# Reshaping a minibinder for ribosomal protein L7Ae

The binder covers a largely hydrophobic surface on ribosomal protein L7Ae from *Lutispora thermophila*, formed by helices, strands and loops and dotted with polar side chains.

Target sequence: MLGMAYKAGQVVTGEDTTRNAIRKNRVKLLIIAEDASDNTKKRFINSSVYYNVPYVICLTKIEMSRSLGQKIRSVAGIIDEGIAKYLMNLVENCV

Starting binder sequence: SSSDSGMTRKSAQYAFLLAVIKNGPGNPKAIKLQEDFLKELKKSDSPREVFDKYMAKLKKIVQ

Computed backbone of the complex, before any changes:
Amino acid sequence: MLGMAYKAGQVVTGEDTTRNAIRKNRVKLLIIAEDASDNTKKRFINSSVYYNVPYVICLTKIEMSRSLGQKIRSVAGIIDEGIAKYLMNLVENCV
Amino acid sequence: SSSDSGMTRKSAQYAFLLAVIKNGPGNPKAIKLQEDFLKELKKSDSPREVFDKYMAKLKKIVQ
Repeated sequence: MLGMAYKAGQVVTGEDTTRNAIRKNRVKLLIIAEDASDNTKKRFINSSVYYNVPYVICLTKIEMSRSLGQKIRSVAGIIDEGIAKYLMNLVENCV
Repeated sequence: SSSDSGMTRKSAQYAFLLAVIKNGPGNPKAIKLQEDFLKELKKSDSPREVFDKYMAKLKKIVQ
């Protein structure tokens, strides 16, 4: 079931890229790093609320960077609704 | 809390799924690896070790 949802472009990362994807209603779940700066958290939470995108605060920046590639990342946006729903079922505390 | 920087089971699940969808989109071997990861993660007391092991496996199949 999840395998059919693993097409290219199903996760975006980087603050500018993710912010633009949120504005275009492409992001179905926003992941904000636990150790992101207060400014980053405020900006992305405000955007998620404004655009009605669910968010979770999960992973350190280092953990996220190990998953997504080479650079330290503070945020990731999940594009696929099925993957987003799956991940939200794993997180018990969504603010 | 303690100085233990160990990964939790929840974080490992998030992290590995992100890695699969970022690095192995549409790859049946990566999807299978995700399933095997979850099974081994459930049995392990060390999510970091399982995550590291499966990240190495993923890297081999997506290169």

The 63-residue binder lays its first helix along this surface, with further contacts from its loops and two other helices. All structures and outcomes here are predictions from a model, untested by experiment. Each round alters the running best, which at first is the starting design.

## Round 1: K22→I

Q: What happens when isoleucine replaces K22 in the binder's first helix?

A: Predicted affinity falls, and the starting design stays. Both side chains rest against target V11 and L68, but neighbouring binder N23 loses its hydrogen bond to the target's S67 backbone. The branched isoleucine may shift this end of the helix.

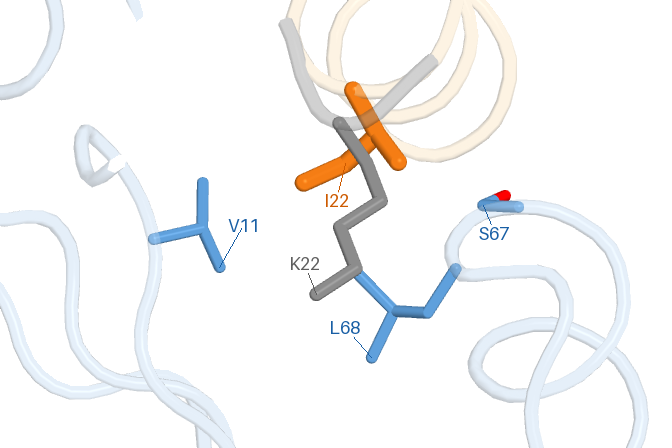
K22→I near target V11, S67 and L68, with the old side chain gray, the new one orange and target residues blue. Only one of the repeated predictions is pictured each time, with dashes for its possible hydrogen bonds; only those that persist from model to model count as bonds in the text.

## Round 2: S11→P/F16→I

Q: How does the first helix take proline at 11 and isoleucine at 16?

A: The pair is predicted to impair binding severely and is dropped. Binder S11 only grazed target C58, L59 and E63, and binder F16 had no consistent contact, yet the variant cannot be placed reliably on the target. Proline may disrupt the helix, though neither change is tested alone.

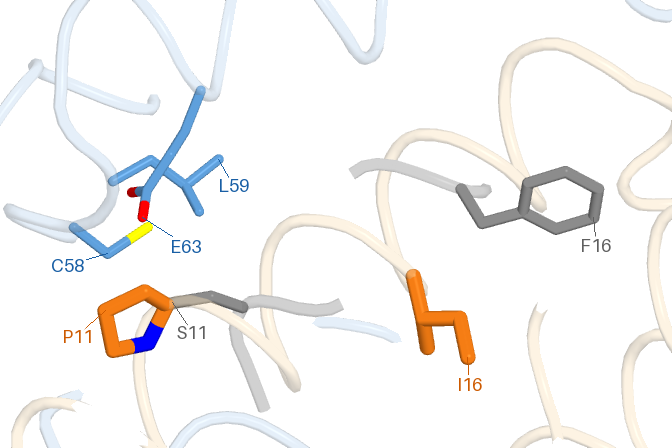
S11→P/F16→I, with target C58, L59 and E63.

## Round 3: L17→G

Q: What follows from removing the side chain of binder L17, midway along the first helix?

A: Predicted affinity falls steeply, so leucine stays. It lay against target Y6, Y86 and L87, whereas the glycine variant has no dependable bound arrangement. Glycine probably costs both hydrophobic contact and helix stability.

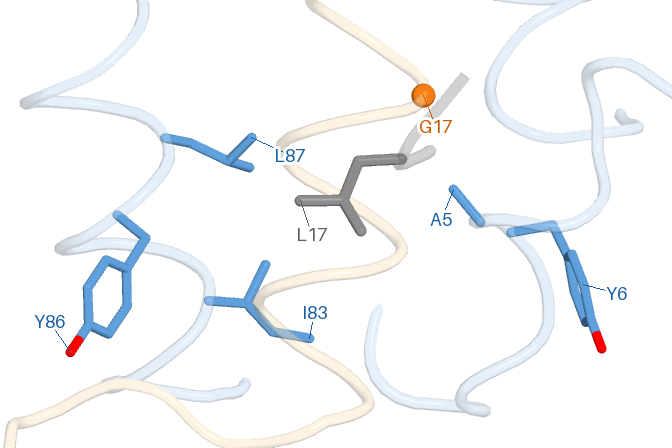
L17→G among target Y6, I83, Y86 and L87.

## Round 4: K22→Y/Q34→N

Q: How does the binder fare with tyrosine at 22 and, in its second helix, asparagine at 34?

A: It is a far better predicted binder and becomes the running best. Y22 keeps the lysine's contacts with target V11 and L68, while position 34 trades a faint touch on target Y6 for one on L2. Binder L17 also gains target L2, and binder L18 gains target V11. An aromatic ring plausibly suits the hydrophobic patch, but the credit belongs to the pair.

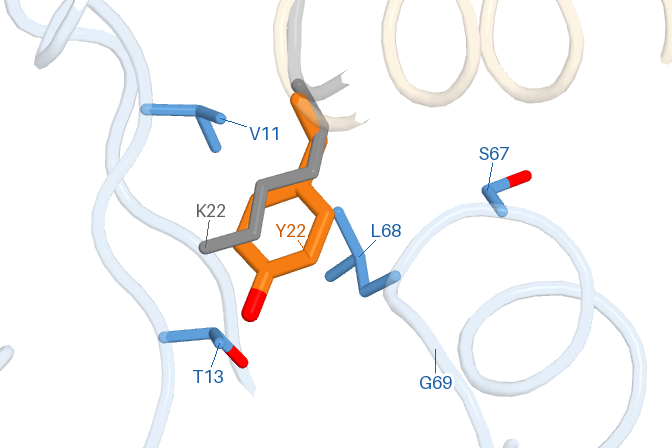
K22→Y beside target V11, T13 and L68.

## Round 5: L38→F

Q: What does phenylalanine do in place of L38 in the binder's second helix?

A: It is predicted to diminish binding and is not kept. Leucine brushed target L2 and Y86, while phenylalanine brushes only Y86. Binder Y14 gains target V91, but binder L17 and L18 lose their new contacts, suggesting that the ring nudges the first helix.

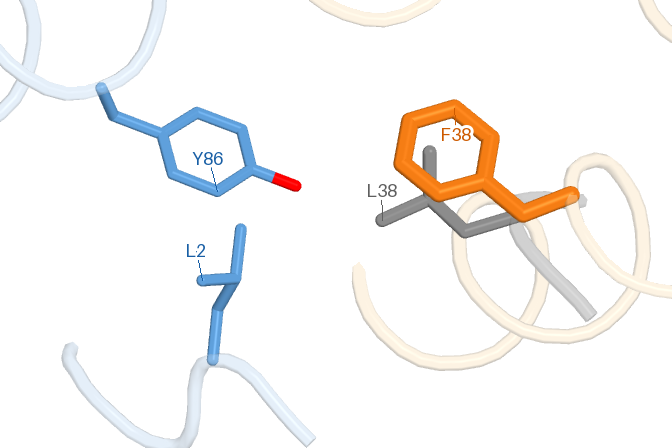
L38→F near target L2 and Y86.

## Round 6: I21→L

Q: Does it matter whether position 21 in the binder's first helix holds isoleucine or leucine?

A: Yes, predicted affinity rises with leucine, which joins the running best. It keeps target V11 and I83 and meets Y6 in place of A5, while binder A15 gains target L59. Leucine branches farther from the backbone, which may suit both this hydrophobic site and the helix.

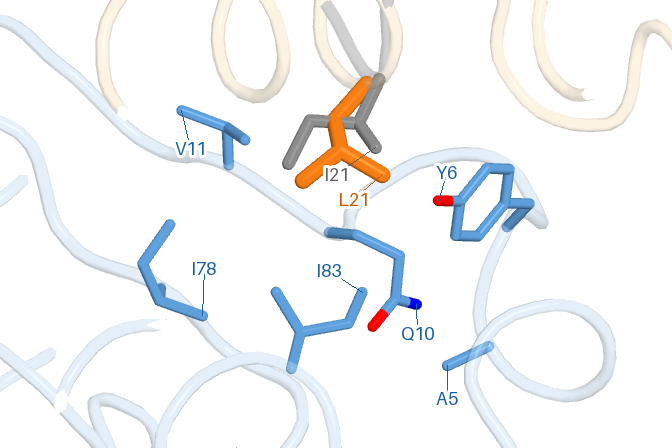
I21→L among target A5, Y6, V11 and I83.

## Round 7: A15→L

Q: What comes of enlarging A15 in the binder's first helix to leucine?

A: The result is a poorer predicted binder, so alanine stays. Leucine retains the contact with target L59 and the backbone hydrogen bond to S67, and adds E63 and M64. However, binder M7, Y14 and L18 lose target E63, V56 and V11, respectively. The extra bulk seems to push the helix out of position.

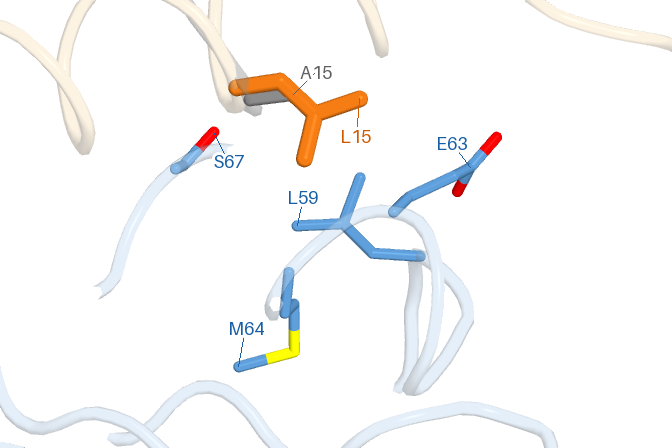
A15→L beside target L59, E63, M64 and S67.

## Round 8: K10→V/G26→Y

Q: What is the effect of valine early in the first helix and tyrosine in the loop after it?

A: Predicted affinity is about the same, and the running best stands. Binder position 10 moves from target V91 to L90 and C94. Binder Y26 keeps the backbone hydrogen bond with target Y6 and adds contact with K7 and A8. The changes may each be neutral or may cancel.

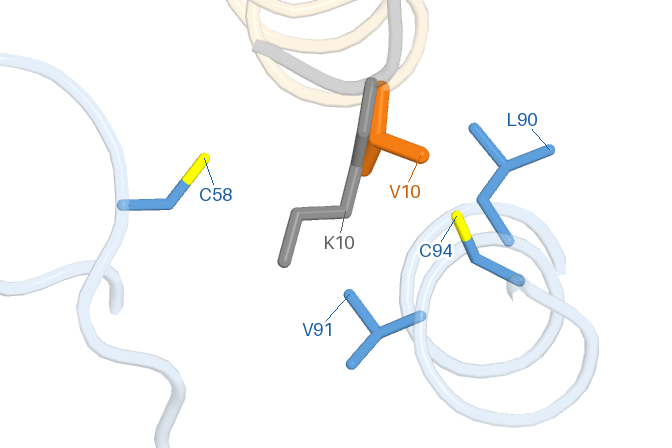
K10→V near target L90, V91 and C94.

## Round 9: S11→Y

Q: What if binder S11 in the first helix becomes tyrosine?

A: Predicted affinity falls sharply, and serine is retained. Where serine skimmed the surface, tyrosine presses on target E34, C58 and L59 and hydrogen-bonds to E34. Binder A15 loses target L59. Crowding is possible, but the contacts alone do not explain so large a drop.

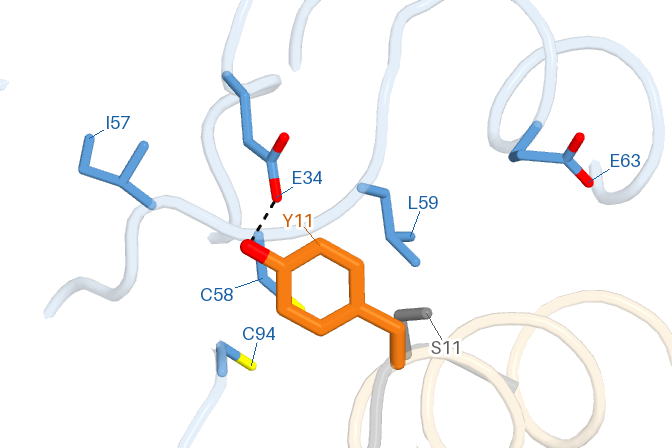
S11→Y beside target E34, C58 and L59.

## Round 10: A15→L/L21→V

Q: How does the first helix respond to a larger residue at 15 and a smaller one at 21?

A: This gives a far poorer predicted binder, which is discarded. L15 adds target E63, V21 adds target Q10, and binder K10 gains target N93. Meanwhile binder M7 loses target E63, and binder Y14 loses target V56 and C58. Since A15→L alone cost less, valine probably adds harm, perhaps by filling its site less well.

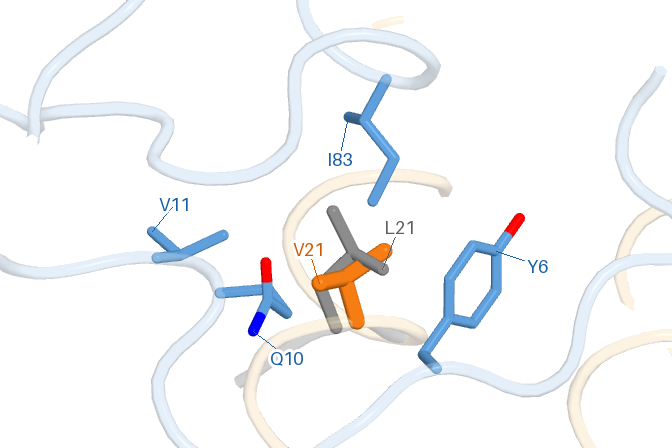
L21→V among target Y6, Q10, V11 and I83.

## Round 11: G26→Q/F51→E

Q: What results from glutamine at loop position 26 and glutamate at 51 in the binder's third helix?

A: Together they are predicted to diminish binding greatly, and neither is kept. Q26 loses the backbone hydrogen bond with target Y6 and only grazes Y6 and A8. E51 forms a salt bridge with target R66, where the phenylalanine ring used to lie. Losing either the hydrogen bond or the ring could be responsible.

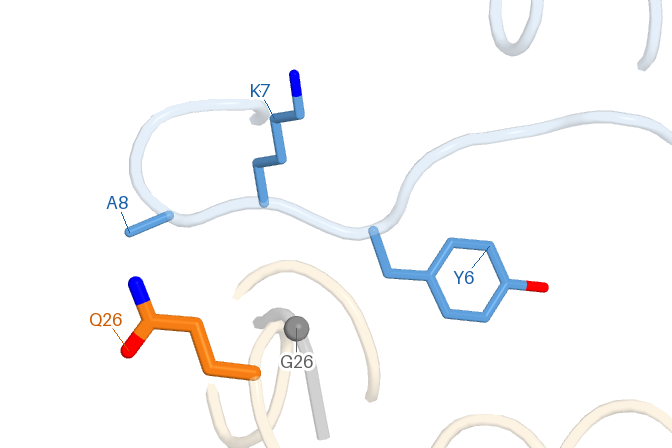
G26→Q near target Y6, K7 and A8.

## Round 12: Y22→R

Q: How does arginine compare with tyrosine at binder position 22?

A: Arginine is predicted to impair binding, so tyrosine remains. Tyrosine touched target L68 here; arginine touches V11 too and hydrogen-bonds to the L68 backbone. But it brings positive charge near target R73, and binder L18 and L21 both lose target V11. Repulsion and looser packing may outweigh the new bond.

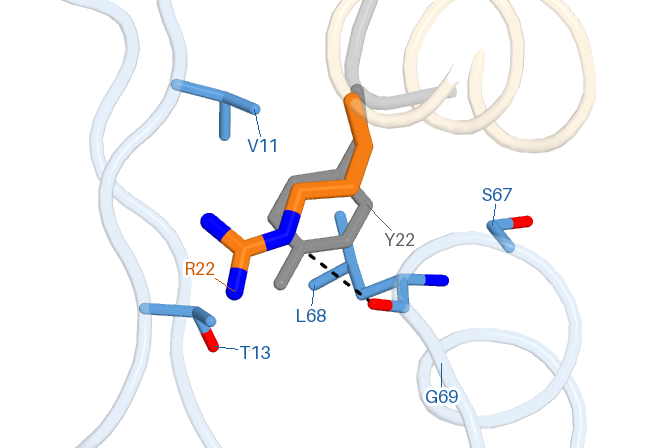
Y22→R beside target V11, T13 and L68.

## Round 13: L17→K

Q: What happens with lysine at position 17 of the first helix?

A: Predicted affinity falls a long way, and the change is rejected. Leucine sat against target Y86 and L87, but with lysine no trustworthy complex emerges. Burying a charge is costly, and together with the glycine result this suggests that the site needs a substantial hydrophobic side chain.

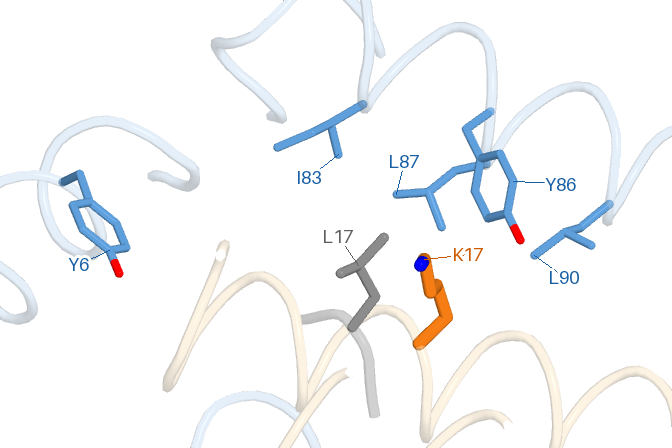
L17→K among target Y6, Y86 and L87.

## Round 14: M7→F

Q: What does phenylalanine do at binder M7, in the loop before the first helix?

A: Predicted binding is essentially unchanged, and methionine stays. Either side chain lies against target E63. Binder R48 gains a salt bridge to that glutamate, with no evident net benefit.

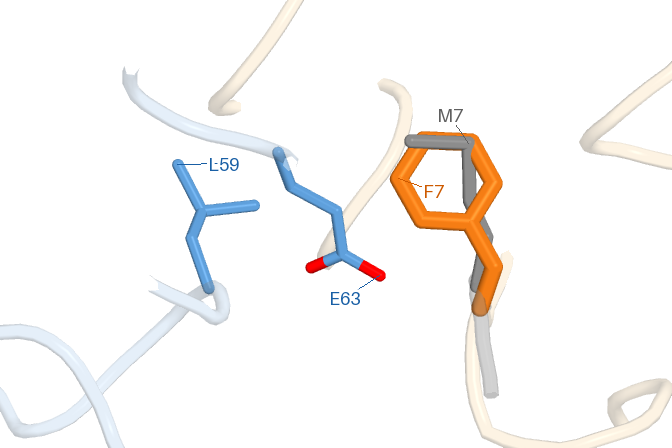
M7→F near target L59 and E63.

## Round 15: R48→F

Q: What follows when R48 in the binder's third helix becomes phenylalanine?

A: Predicted affinity holds roughly steady, leaving the running best as it is. Arginine sat near the like charge of target R66, which phenylalanine only brushes. The repulsion removed may have been weak, as is common between solvent-exposed charges.

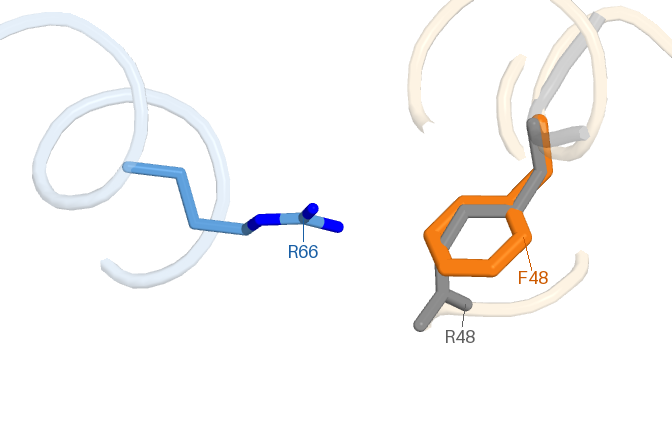
R48→F beside target R66.

## Round 16: M7→V

Q: How does valine fare at binder loop position 7?

A: It makes a poorer predicted binder and is set aside. Valine still touches target E63, and binder S11 gains a hydrogen bond to that residue, but binder A15 loses target L59. As phenylalanine was tolerated, this position may prefer a longer reach than valine offers.

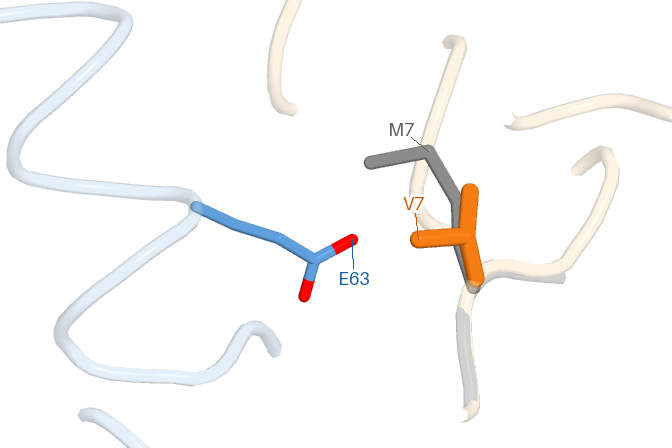
M7→V beside target E63.

## Round 17: P25→F

Q: What if phenylalanine replaces binder P25, in the loop after the first helix?

A: The change is predicted to diminish binding, so proline stays. Both residues contact target A8, and F25 adds a backbone hydrogen bond to target Y6. These contacts do not account for the decline; proline's rigidity may help shape the loop.

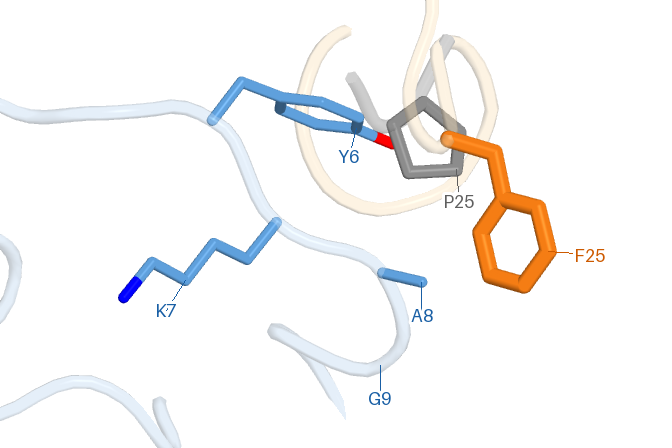
P25→F near target Y6, K7 and A8.

## Round 18: N23→Q

Q: What comes of lengthening binder N23, at the end of the first helix, to glutamine?

A: It is predicted to boost binding and enters the running best. Asparagine hydrogen-bonded to the target backbone at S67, whereas glutamine reaches it at both R66 and S67. Binder Y22 also gains target T13. The extra methylene probably positions the amide better.

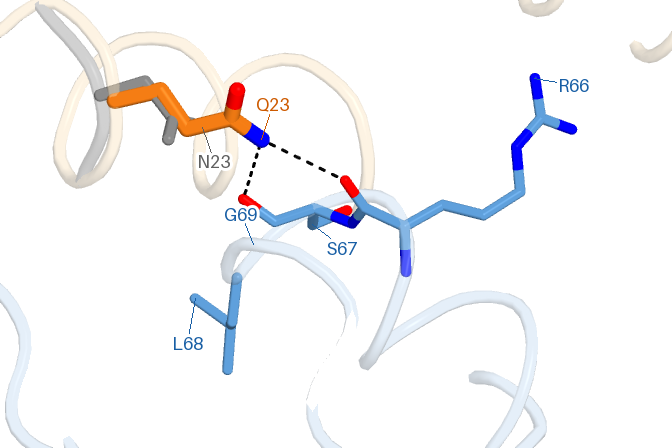
N23→Q beside target R66, S67 and L68.

## Round 19: Y14→F

Q: What is the effect of removing the hydroxyl from Y14 in the binder's first helix?

A: Predicted affinity falls, and tyrosine is kept. The ring still meets target I31, V56, C58, L59 and L87 and trades L90 for V91, but the hydrogen bond to the L87 backbone is gone. That loss likely outweighs binder L18's new contacts with target S67 and L68.

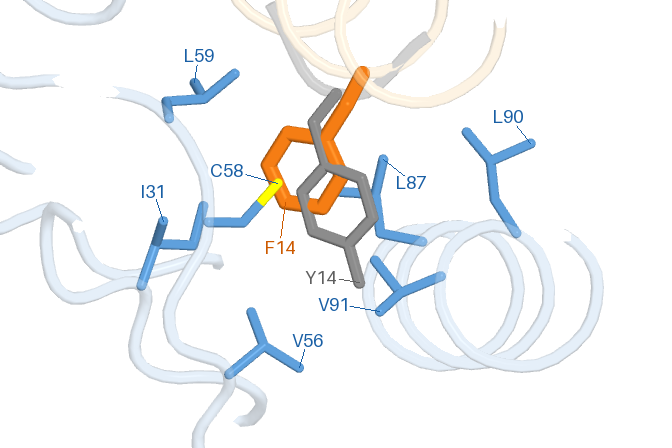
Y14→F among target I31, V56, C58, L59 and L87.

## The resulting design and what the target wants

The overall best is the design from round 18, carrying I21→L/K22→Y/N23→Q/Q34→N. It is a far better predicted binder than the start, and its interface is modelled with confidence.

Final binder sequence: SSSDSGMTRKSAQYAFLLAVLYQGPGNPKAIKLNEDFLKELKKSDSPREVFDKYMAKLKKIVQ

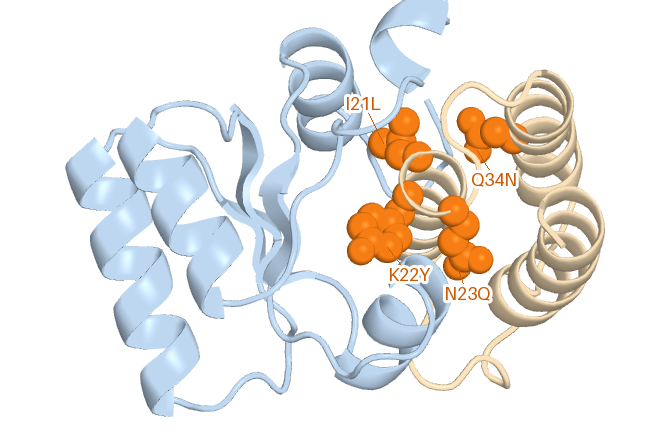
The whole final complex, with the target pale blue, the binder pale orange and side chains that differ from the start as orange spheres.

The predictions favor a binder helix with a hydrophobic face and well-placed hydrogen bonds to the target backbone. Binder position 14 is best served by tyrosine, its ring against the target's strands and its hydroxyl toward target L87. Leucine suits position 17, against target Y86 and L87, and position 21, against target Y6, V11 and I83. Tyrosine is favored at 22, beside target V11 and L68, although its gain over lysine came together with Q34→N. Glutamine at 23 reaches the backbone of target R66 and S67.

Around this core, the predictions favor small residues at binder positions 11 and 15, methionine or phenylalanine at 7, proline at 25 and leucine at 38. They argue against glycine or lysine at 17, isoleucine or valine at 21, isoleucine or arginine at 22, and the pairs S11→P/F16→I and G26→Q/F51→E. They also disfavor added bulk that makes new local contacts while unseating the rest of the first helix.